Editing a nanobody against ribosomal protein bS20

The target was small ribosomal subunit protein bS20, from the Bacteroidota/Chlorobiota group.

Target sequence: MPQHVSAEKRVRQTARRRARNRFNKVMMRNALKAVNTAATKDELAENIRQATRILDRLATKGLIHKNFAANRKSKMAHKLAAMAA

Starting nanobody, numbered sequentially along the chain: QVQLVESGGGLVQAGGSLRLSCAASGRTLSRYSVGWFRQAPGKEREFVAAINWSGGSTYYADSVKGRFTISRDNAKNTVYLQMNSLKPEDTAVYYCAATDLKNVPAIDDEFYDYWGQGTQVTVSS

Predicted complex (target, then binder):
């Protein structure tokens, strides 16, 4: 059994990491939602830029699979291309 | 390039207040989210507070909720951190940072591209 103080410190560090990871996934989901609800091409392009930055970073951190990030980026690119100027 | 300069740090008694400022030059902050981070000697840099481009979305670390308030004045190109009820454990170098993820404040320092040089806050008991 680990010492009481060491176990408490490890629990706090794990909880902070899990909270950070949950925050980052919520941030990603909100960015993707903003892409889906964009009303103009300029808004869509800006929202795609932000979502892409988040997807790439989270894939690098291993929080999401790189194939998921690539698939979402591809879908967003098609949406932008399909939207009239 | 946006350049960030923090000010307002200093020595204060426990229970006191300070207001930090983060002034930007080179570019306007109106297209950026801004975060405050702090680092005490021998410790990892930790998130304190963040605010999106408009001020409509803010987030605080649990350790500062109810005591610190982040705000921005885009006309003055400045972000503020009002720190009340200061404790010795708030002693650190405070950094402001900016990210072009303007709509959603990030809590991970890896999302911030531009950093100030820091301002020392020392809280004595």
């Amino acid at each position: 059994m680990p010492q009481h103080v060491s176990a408490e410190k490890r629990v706090r560090q794990t909880a902070r990491r899990r909270a950070r990871n949950r925050f980052n996934k919520v941030m990603m989901r909100n960015a993707l939602k903003a892409v889906n609800t964009a009303a103009t091409k300029d808004e869509l392009a800006e929202n795609i830029r932000q979502a892409t930055r988040i997807l790439d970073r989270l894939a690098t951190k291993g929080l999401i699979h790189k194939n998921f990030a690539a698939n979402r980026k591809s879908k967003m690119a098609h949406k932008l291309a399909a939207m009239a100027a | 390039q946006v350049q960030l300069v923090e000010s307002g740090g200093g020595l204060v008694q426990a229970g006191g207040s300070l207001r930090l400022s983060c002034a930007a030059s080179g570019r306007t902050l109106s297209r950026y989210s801004v975060g405050w981070f702090r680092q005490a000697p021998g410790k990892e840099r930790e998130f304190v507070a963040a605010i999106n481009w408009s001020g409509g979305s803010t987030y605080y670390a649990d350790s500062v909720k109810g005591r610190f308030t982040i705000s921005r004045d885009n006309a003055k190109n400045t972000v503020y951190l009002q720190m009340n009820s200061l404790k010795p454990e708030d002693t650190a170098v405070y950094y402001c940072a900016a990210t072009d993820l303007k709509n959603v404040p990030a809590i991970d320092d890896e999302f911030y591209d531009y950093w100030g040089q820091g301002t020392q806050v020392t809280v004595s008991s």

Every structure and binding outcome here was computed from a model, and none was measured.

The first mutant changed the binder's Lys102 to Tyr and Ile107 to Met, both in CDR3. Lys102 had touched target Glu46 and made a backbone hydrogen bond to Gln50, while Ile107 lay against target Arg20 and Phe23. The predicted verdict was weaker binding. Met107 kept the same partners, but Tyr102 traded the hydrogen bond for simple contact, a possible cause. The starting design remained the current lead.

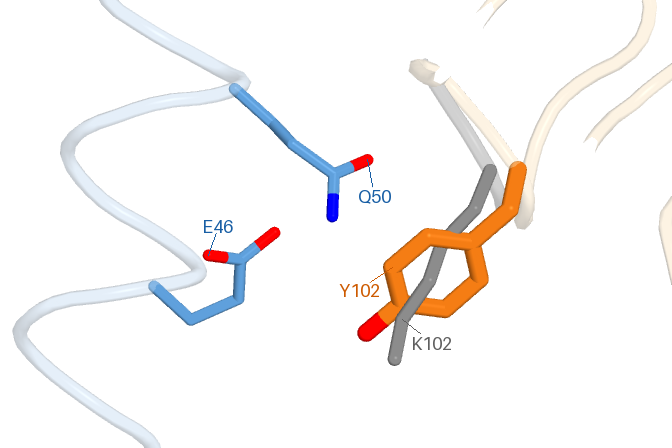
Lys102 to Tyr beside target Glu46 and Gln50, with the old side chain gray, the new one orange and target residues blue. Here and below, any dashes link polar atoms that lie close in one sampled model; the text follows the consensus of the predictions, so the two can differ.

Mutant 2 changed Tyr59 to His in CDR2, where the tyrosine rested on target Phe23. Checked in silico, it looked like a wash and was not kept. Histidine met Phe23 too, suggesting that a smaller ring would serve.

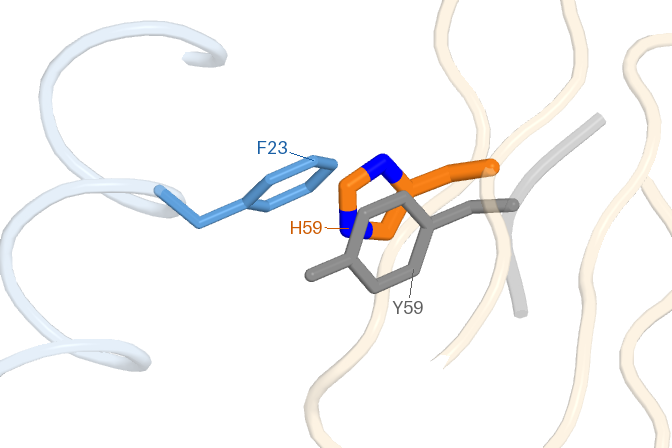
Tyr59 to His beside target Phe23.

Mutant 3 combined Lys102 to Gly with Pro105 to Ile. The lysine had met target Glu46 and Gln50, and the proline only grazed target Phe23. This variant was predicted to gain affinity and became the current lead. Gly102 kept the backbone bond to Gln50, and Ile105 settled against Phe23. Nearby, binder Asn103 gained hydrogen bonds to target Asn47 and Gln50, and binder Val104 reached target Ala31. Better hydrophobic contact or a more flexible loop could have been responsible.

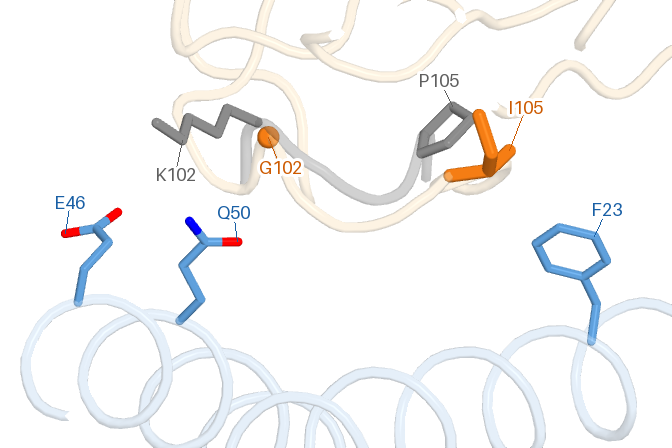
Lys102 to Gly and Pro105 to Ile, with target Phe23, Glu46 and Gln50.

Mutant 4 changed Val104 to Tyr, at a CDR3 position touching target Met27, Ala31 and Ile54. The edit yielded a tighter predicted binder and was carried forward. Tyrosine kept those partners and added target Asn30 and Gln50. Its broad ring probably covered this helical surface well enough to outweigh losing the Gly102 backbone bond and the bonds Asn103 had just gained.

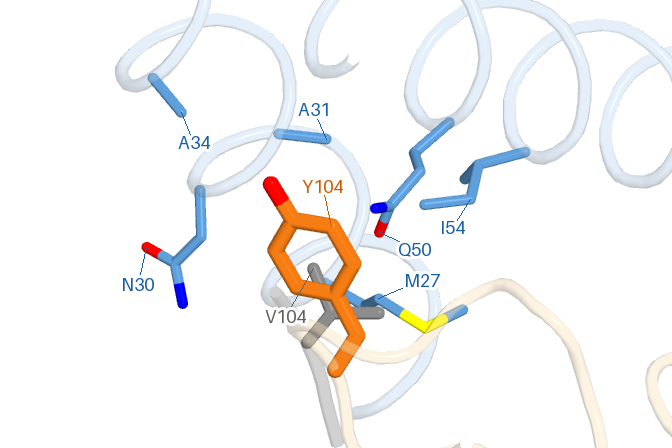
Val104 to Tyr among target Met27, Asn30, Ala31, Gln50 and Ile54.

Mutant 5 paired Ile105 to Tyr with Phe111 to Val. Ile105 had sat on target Phe23, while Phe111, also in CDR3, lay against target Met27 and Arg57 and bonded to Arg53 through its backbone. Predicted binding worsened sharply. Tyr105 still met Phe23, but Val111 retained only a backbone bond, now to Arg57, and binder Glu110 lost its own bond to that arginine. Removing the ring at 111 was the likelier cause.

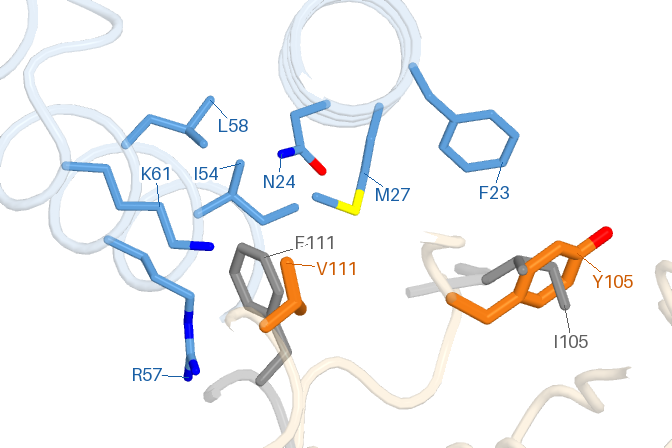
Phe111 to Val and Ile105 to Tyr, with target Phe23, Met27 and Arg57.

Mutant 6 changed Leu101 to Ile, where CDR3 pressed against target Gln50, Arg53 and Ile54. In silico it looked level with the current lead, which stayed. Isoleucine reached the same residues, as might be expected of a similarly sized hydrophobic side chain.

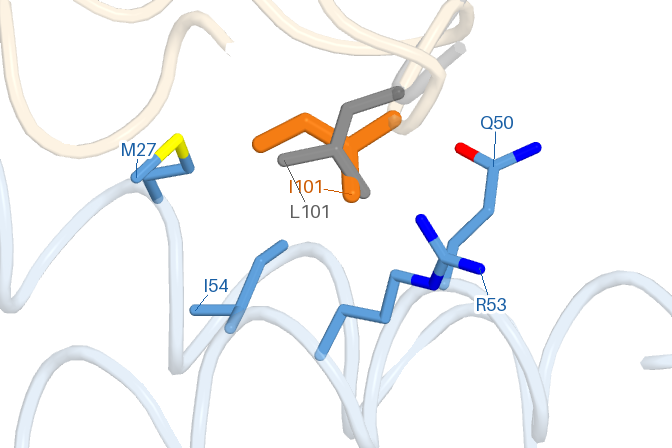
Leu101 to Ile beside target Gln50, Arg53 and Ile54.

Mutant 7 made the edits Arg31 to Lys and Tyr104 to Val. Binder Arg31, in CDR1, had brushed target Glu46, and Tyr104 spanned target Met27, Asn30, Ala31, Gln50 and Ile54. The variant was predicted to lose affinity. Lys31 found no stable partner, and Val104 reached only Met27 and Ile54. Binder Asn103 regained its extra hydrogen bonds, but they apparently could not replace the tyrosine's coverage.

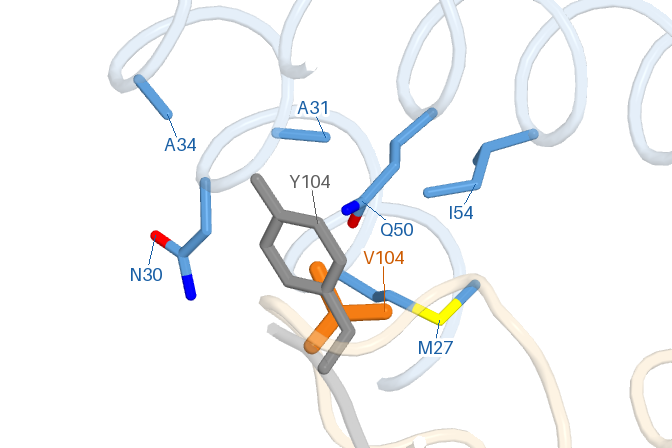
Tyr104 to Val among target Met27, Asn30, Ala31, Gln50 and Ile54.

Mutant 8 changed Tyr59 to Phe, Tyr104 to Asp and Glu110 to Asp. Tyr59 had touched target Phe23, and Tyr104 the patch around target Met27. Glu110, in CDR3, had a backbone bond to target Arg57 and a salt bridge to Lys61. Together the edits yielded a much looser predicted binder. Positions 59 and 110 kept their contacts, whereas Asp104 only touched Met27 and hydrogen-bonded to Asn30. A short, charged group probably suited that largely nonpolar patch poorly.

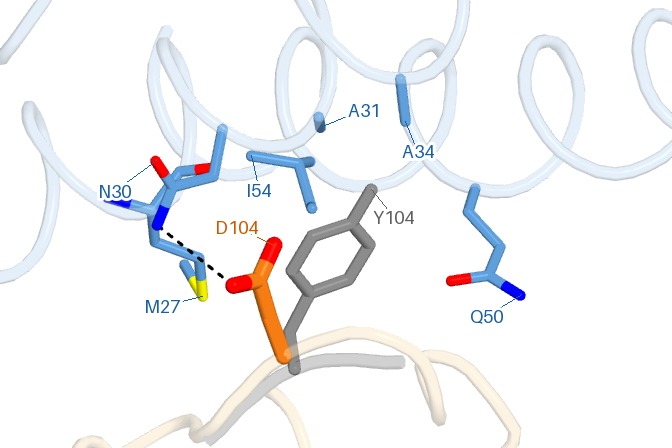
Tyr104 to Asp near target Met27, Asn30, Ala31 and Ile54.

Mutant 9 combined Arg31 to Asp, Asp108 to Glu and Glu110 to Phe. Arg31 had skimmed target Glu46. Asp108, in CDR3, formed salt bridges with target Arg20 and Lys61 and a hydrogen bond with Asn24, and Glu110 held target Arg57 and Lys61. The predicted verdict was improved binding, and all three edits entered the current lead. Asp31 made no lasting contact, and Glu108 kept Arg20 and Asn24. Phe110 retained the backbone bond and nestled against target Arg57, Leu58, Lys61 and Leu63. Both salt bridges to Lys61 disappeared, so covering the leucines and the nonpolar stems of the basic residues may have been worth more.

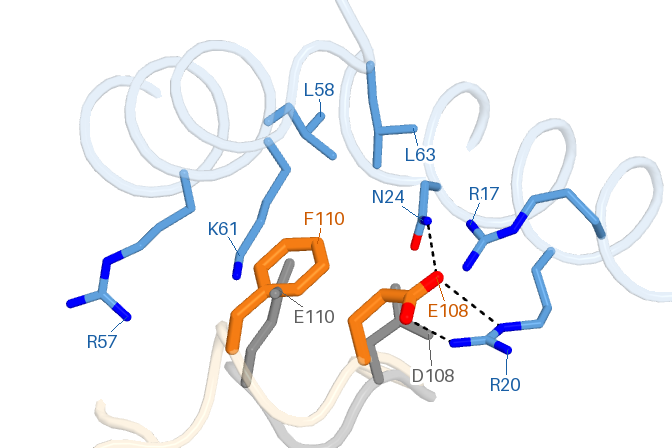
Glu110 to Phe and Asp108 to Glu, with target Arg20, Asn24, Arg57, Leu58, Lys61 and Leu63.

Mutant 10 changed Asp100 to Asn, Tyr104 to Pro and Phe110 to Tyr. Asp100, in CDR3, had formed salt bridges with target Arg49 and Arg53, while the two rings covered the patches around target Met27 and Leu58. Checked in silico, it looked like a major downgrade. No reliable bound arrangement emerged, so contacts could not explain the result, though lost charge and a constrained backbone were plausible contributors.

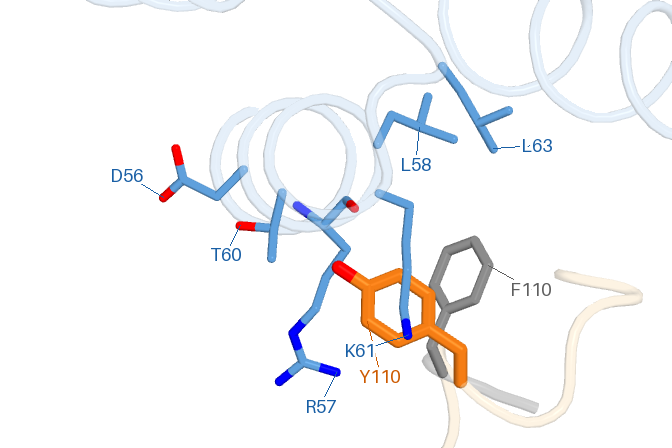
Phe110 to Tyr, overlaid on the current lead's pose, near target Arg57, Leu58, Lys61 and Leu63.

Mutant 11 carried Leu101 to Tyr, Ala106 to Glu and Phe110 to Tyr. Leu101 had met target Gln50, Arg53 and Ile54, Ala106 in CDR3 grazed target Met27, and Phe110 covered the target's Leu58 patch. This variant was predicted to lose much of its affinity. Its placement was also uncertain. It shared Tyr110 with the previous mutant, but the accompanying edits prevented blaming that hydroxyl.

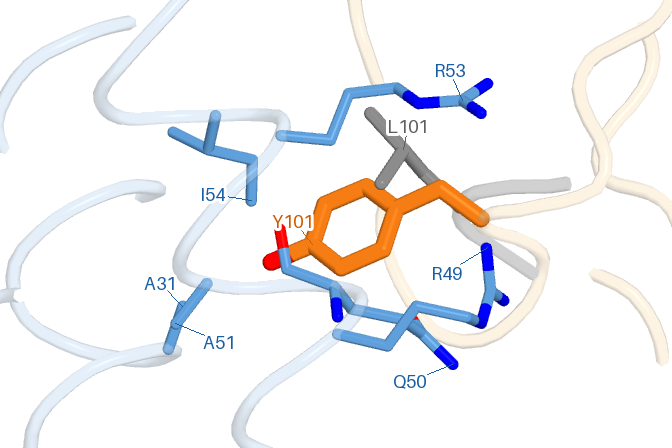
Leu101 to Tyr, overlaid on the current lead's pose, near target Gln50, Arg53 and Ile54.

Mutant 12 changed Tyr104 to Leu and Ile105 to Ser, residues that had covered the target's Met27 patch and Phe23, respectively. The pair yielded a far weaker predicted binder. Leu104 reached only Met27, and Ser105 scarcely met Phe23. Binder Asp100 lost its backbone bond to target Arg49, and binder Asn103 let go of target Gln50. Shrinking both side chains probably loosened the surrounding loop.

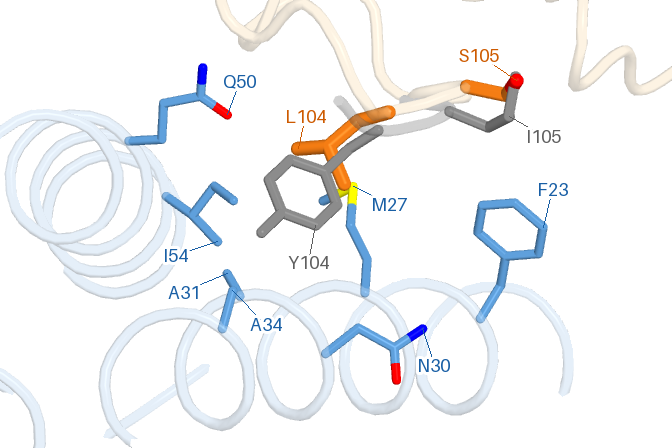
Tyr104 to Leu and Ile105 to Ser, with target Phe23, Met27, Ala31 and Ile54.

Mutant 13 paired Ile105 to Asn with Phe111 to Trp. Ile105 had rested on target Phe23, and Phe111 by now touched target Met27, Ile54, Arg57 and Leu58. Predicted binding worsened. Trp111 kept those partners and added hydrogen bonds to target Asn24 and Arg53, but binder Phe110 lost both leucines and Asn105 made only glancing contacts. The larger ring may have displaced its neighbor, or the polar asparagine may have suited Phe23 poorly.

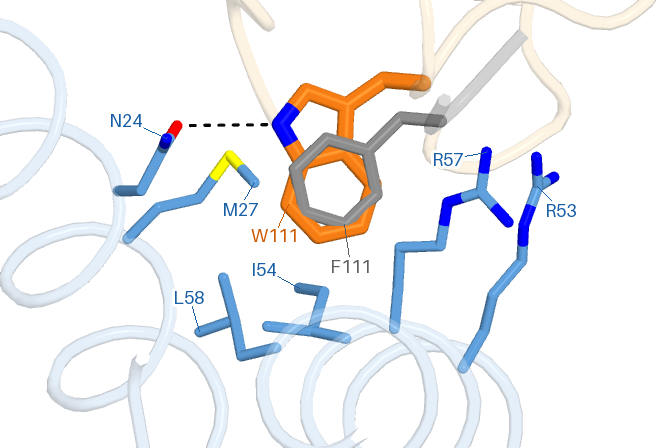
Phe111 to Trp among target Asn24, Met27, Arg53, Ile54, Arg57 and Leu58.

Mutant 14 changed Glu108 to Asp and Phe110 to Gln. The glutamate had engaged target Arg20 and Asn24, and the ring lay across target Arg57, Leu58, Lys61 and Leu63. In silico it looked like a downgrade. Asp108 recovered its salt bridge to Lys61, but Gln110 kept only the Arg57 backbone bond and contact with Lys61. This supported the idea that the ring had driven the gain in mutant 9.

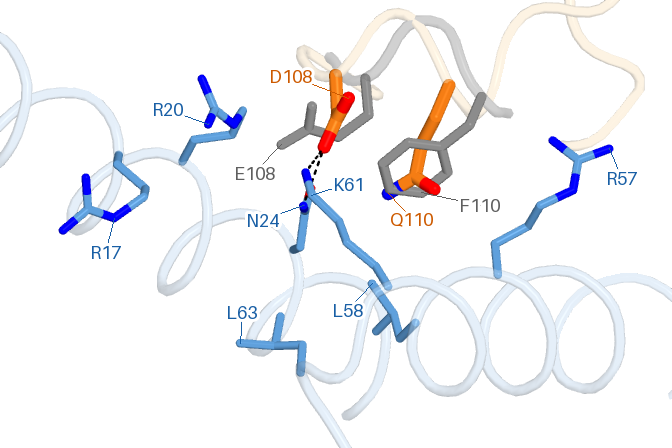
Phe110 to Gln and Glu108 to Asp, with target Arg20, Asn24, Arg57, Leu58, Lys61 and Leu63.

Mutant 15 combined Leu101 to His, Tyr104 to Leu and Phe110 to Met. The first two residues had shared target Gln50 and Ile54, while Phe110 covered the target's Leu58 patch. The variant was expected to lose affinity heavily. The model could not place it dependably, perhaps because several hydrophobic anchors changed at once.

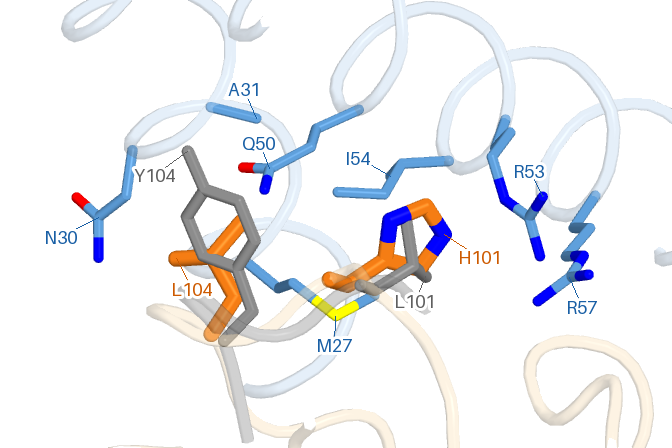
Tyr104 to Leu and Leu101 to His, with target Met27, Gln50, Arg53 and Ile54.

Mutant 16 changed Asn103 to Leu and Phe110 to Asp. Asn103 had touched target Gln50 and bonded to it through the backbone, and Phe110 lay between target Arg57 and Leu63. The edits yielded a looser predicted binder. Leu103 preserved its contacts, while Asp110 and binder Glu108 both formed salt bridges with target Lys61. Again, charge pairing seemed a poor exchange for covering the leucines.

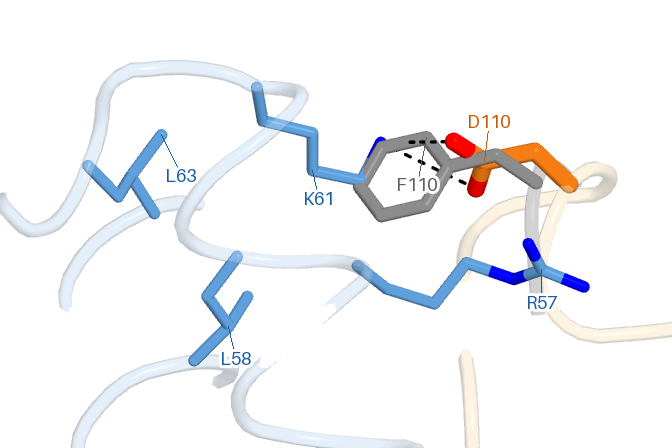
Phe110 to Asp beside target Arg57, Leu58, Lys61 and Leu63.

Mutant 17 made the edits Asp100 to Tyr and Ala106 to Phe. Asp100 had paired with target Arg49 and Arg53, and Ala106 lightly touched target Met27. The predicted verdict was much weaker binding. The binder shifted, leaving Tyr100 just brushing target Glu46 and Gln50, and Phe106 against target Ile54. Binder Asn103 lost Gln50, and binder Phe111 lost Met27. Either the missing salt bridges or the added bulk could have moved the loop.

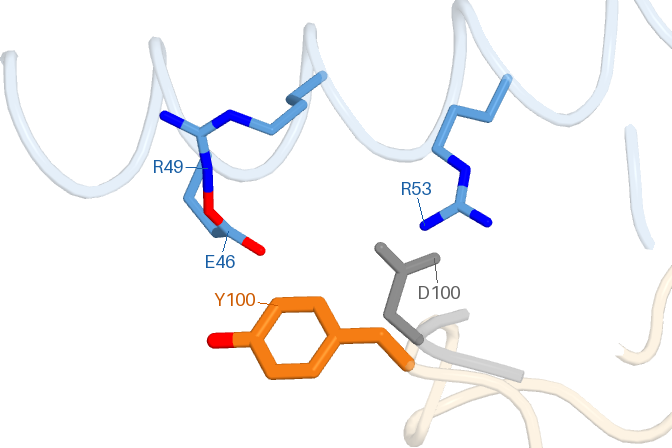
Asp100 to Tyr near target Glu46, Arg49 and Arg53.

Mutant 18 changed Tyr59 to Arg, at the CDR2 contact with target Phe23. Checked in silico, it looked about even and was not adopted. Arginine also lay against Phe23, suggesting that this position did not need an aromatic ring.

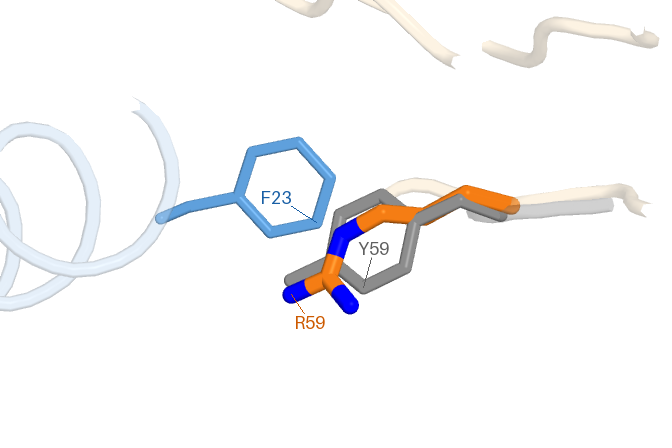
Tyr59 to Arg beside target Phe23.

Mutant 19 paired Leu101 to Gln with Phe111 to Tyr. Leu101 had touched target Gln50, Arg53 and Ile54, and Phe111 target Met27, Ile54, Arg57 and Leu58. This variant was predicted to bind far more weakly. No trustworthy complex emerged to show why, although both edits brought polar groups to positions beside the hydrophobic Ile54.

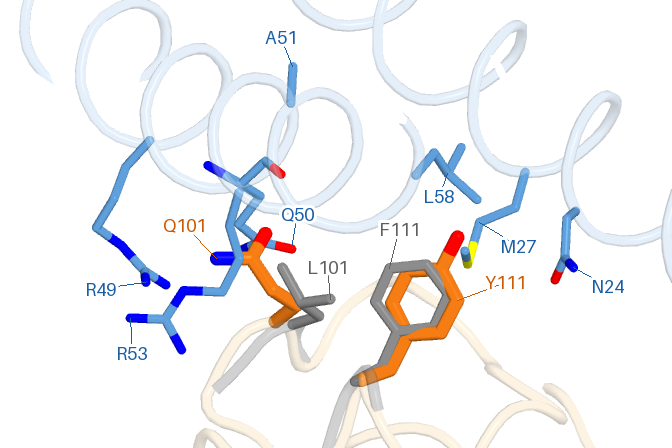
Phe111 to Tyr and Leu101 to Gln, overlaid on the current lead's pose, with target Met27, Gln50, Arg53 and Leu58.

The best design overall was mutant 9, predicted to bind far better than the start, with a confidently modeled interface. It carried Arg31 to Asp, Lys102 to Gly, Val104 to Tyr, Pro105 to Ile, Asp108 to Glu and Glu110 to Phe.

Final sequence: QVQLVESGGGLVQAGGSLRLSCAASGRTLSDYSVGWFRQAPGKEREFVAAINWSGGSTYYADSVKGRFTISRDNAKNTVYLQMNSLKPEDTAVYYCAATDLGNYIAIEDFFYDYWGQGTQVTVSS

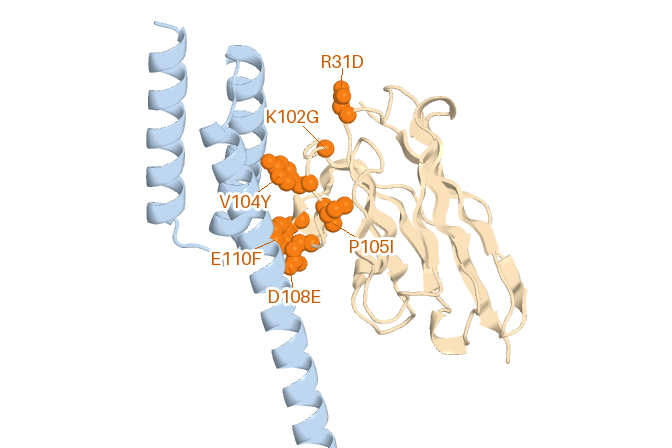
The final complex, with the target pale blue, the binder pale orange and side chains differing from the start as orange spheres.

The predictions favored a CDR3 that covered the target's hydrophobic patches and placed acids beside its arginines. Binder Tyr104, spanning target Met27 to Ile54, had the clearest support because it was tested alone. Phe110 suited target Leu58 and Leu63, and Phe111 suited target Met27, Ile54 and Leu58. Position 101 accepted leucine or isoleucine, and isoleucines at 105 and 107 covered target Phe23. Binder Asp100 and Asp113 paired with target arginines among Arg49, Arg53 and Arg57, and an acid at 108 held Arg20. Position 59 was tolerant.

The predictions argued against smaller side chains at 104, polar ones at 101 or 105, resizing Phe111, removing the charge at 100, enlarging Ala106, or trading Phe110 for a salt bridge. These cautions came from combined edits, so each remained an inference.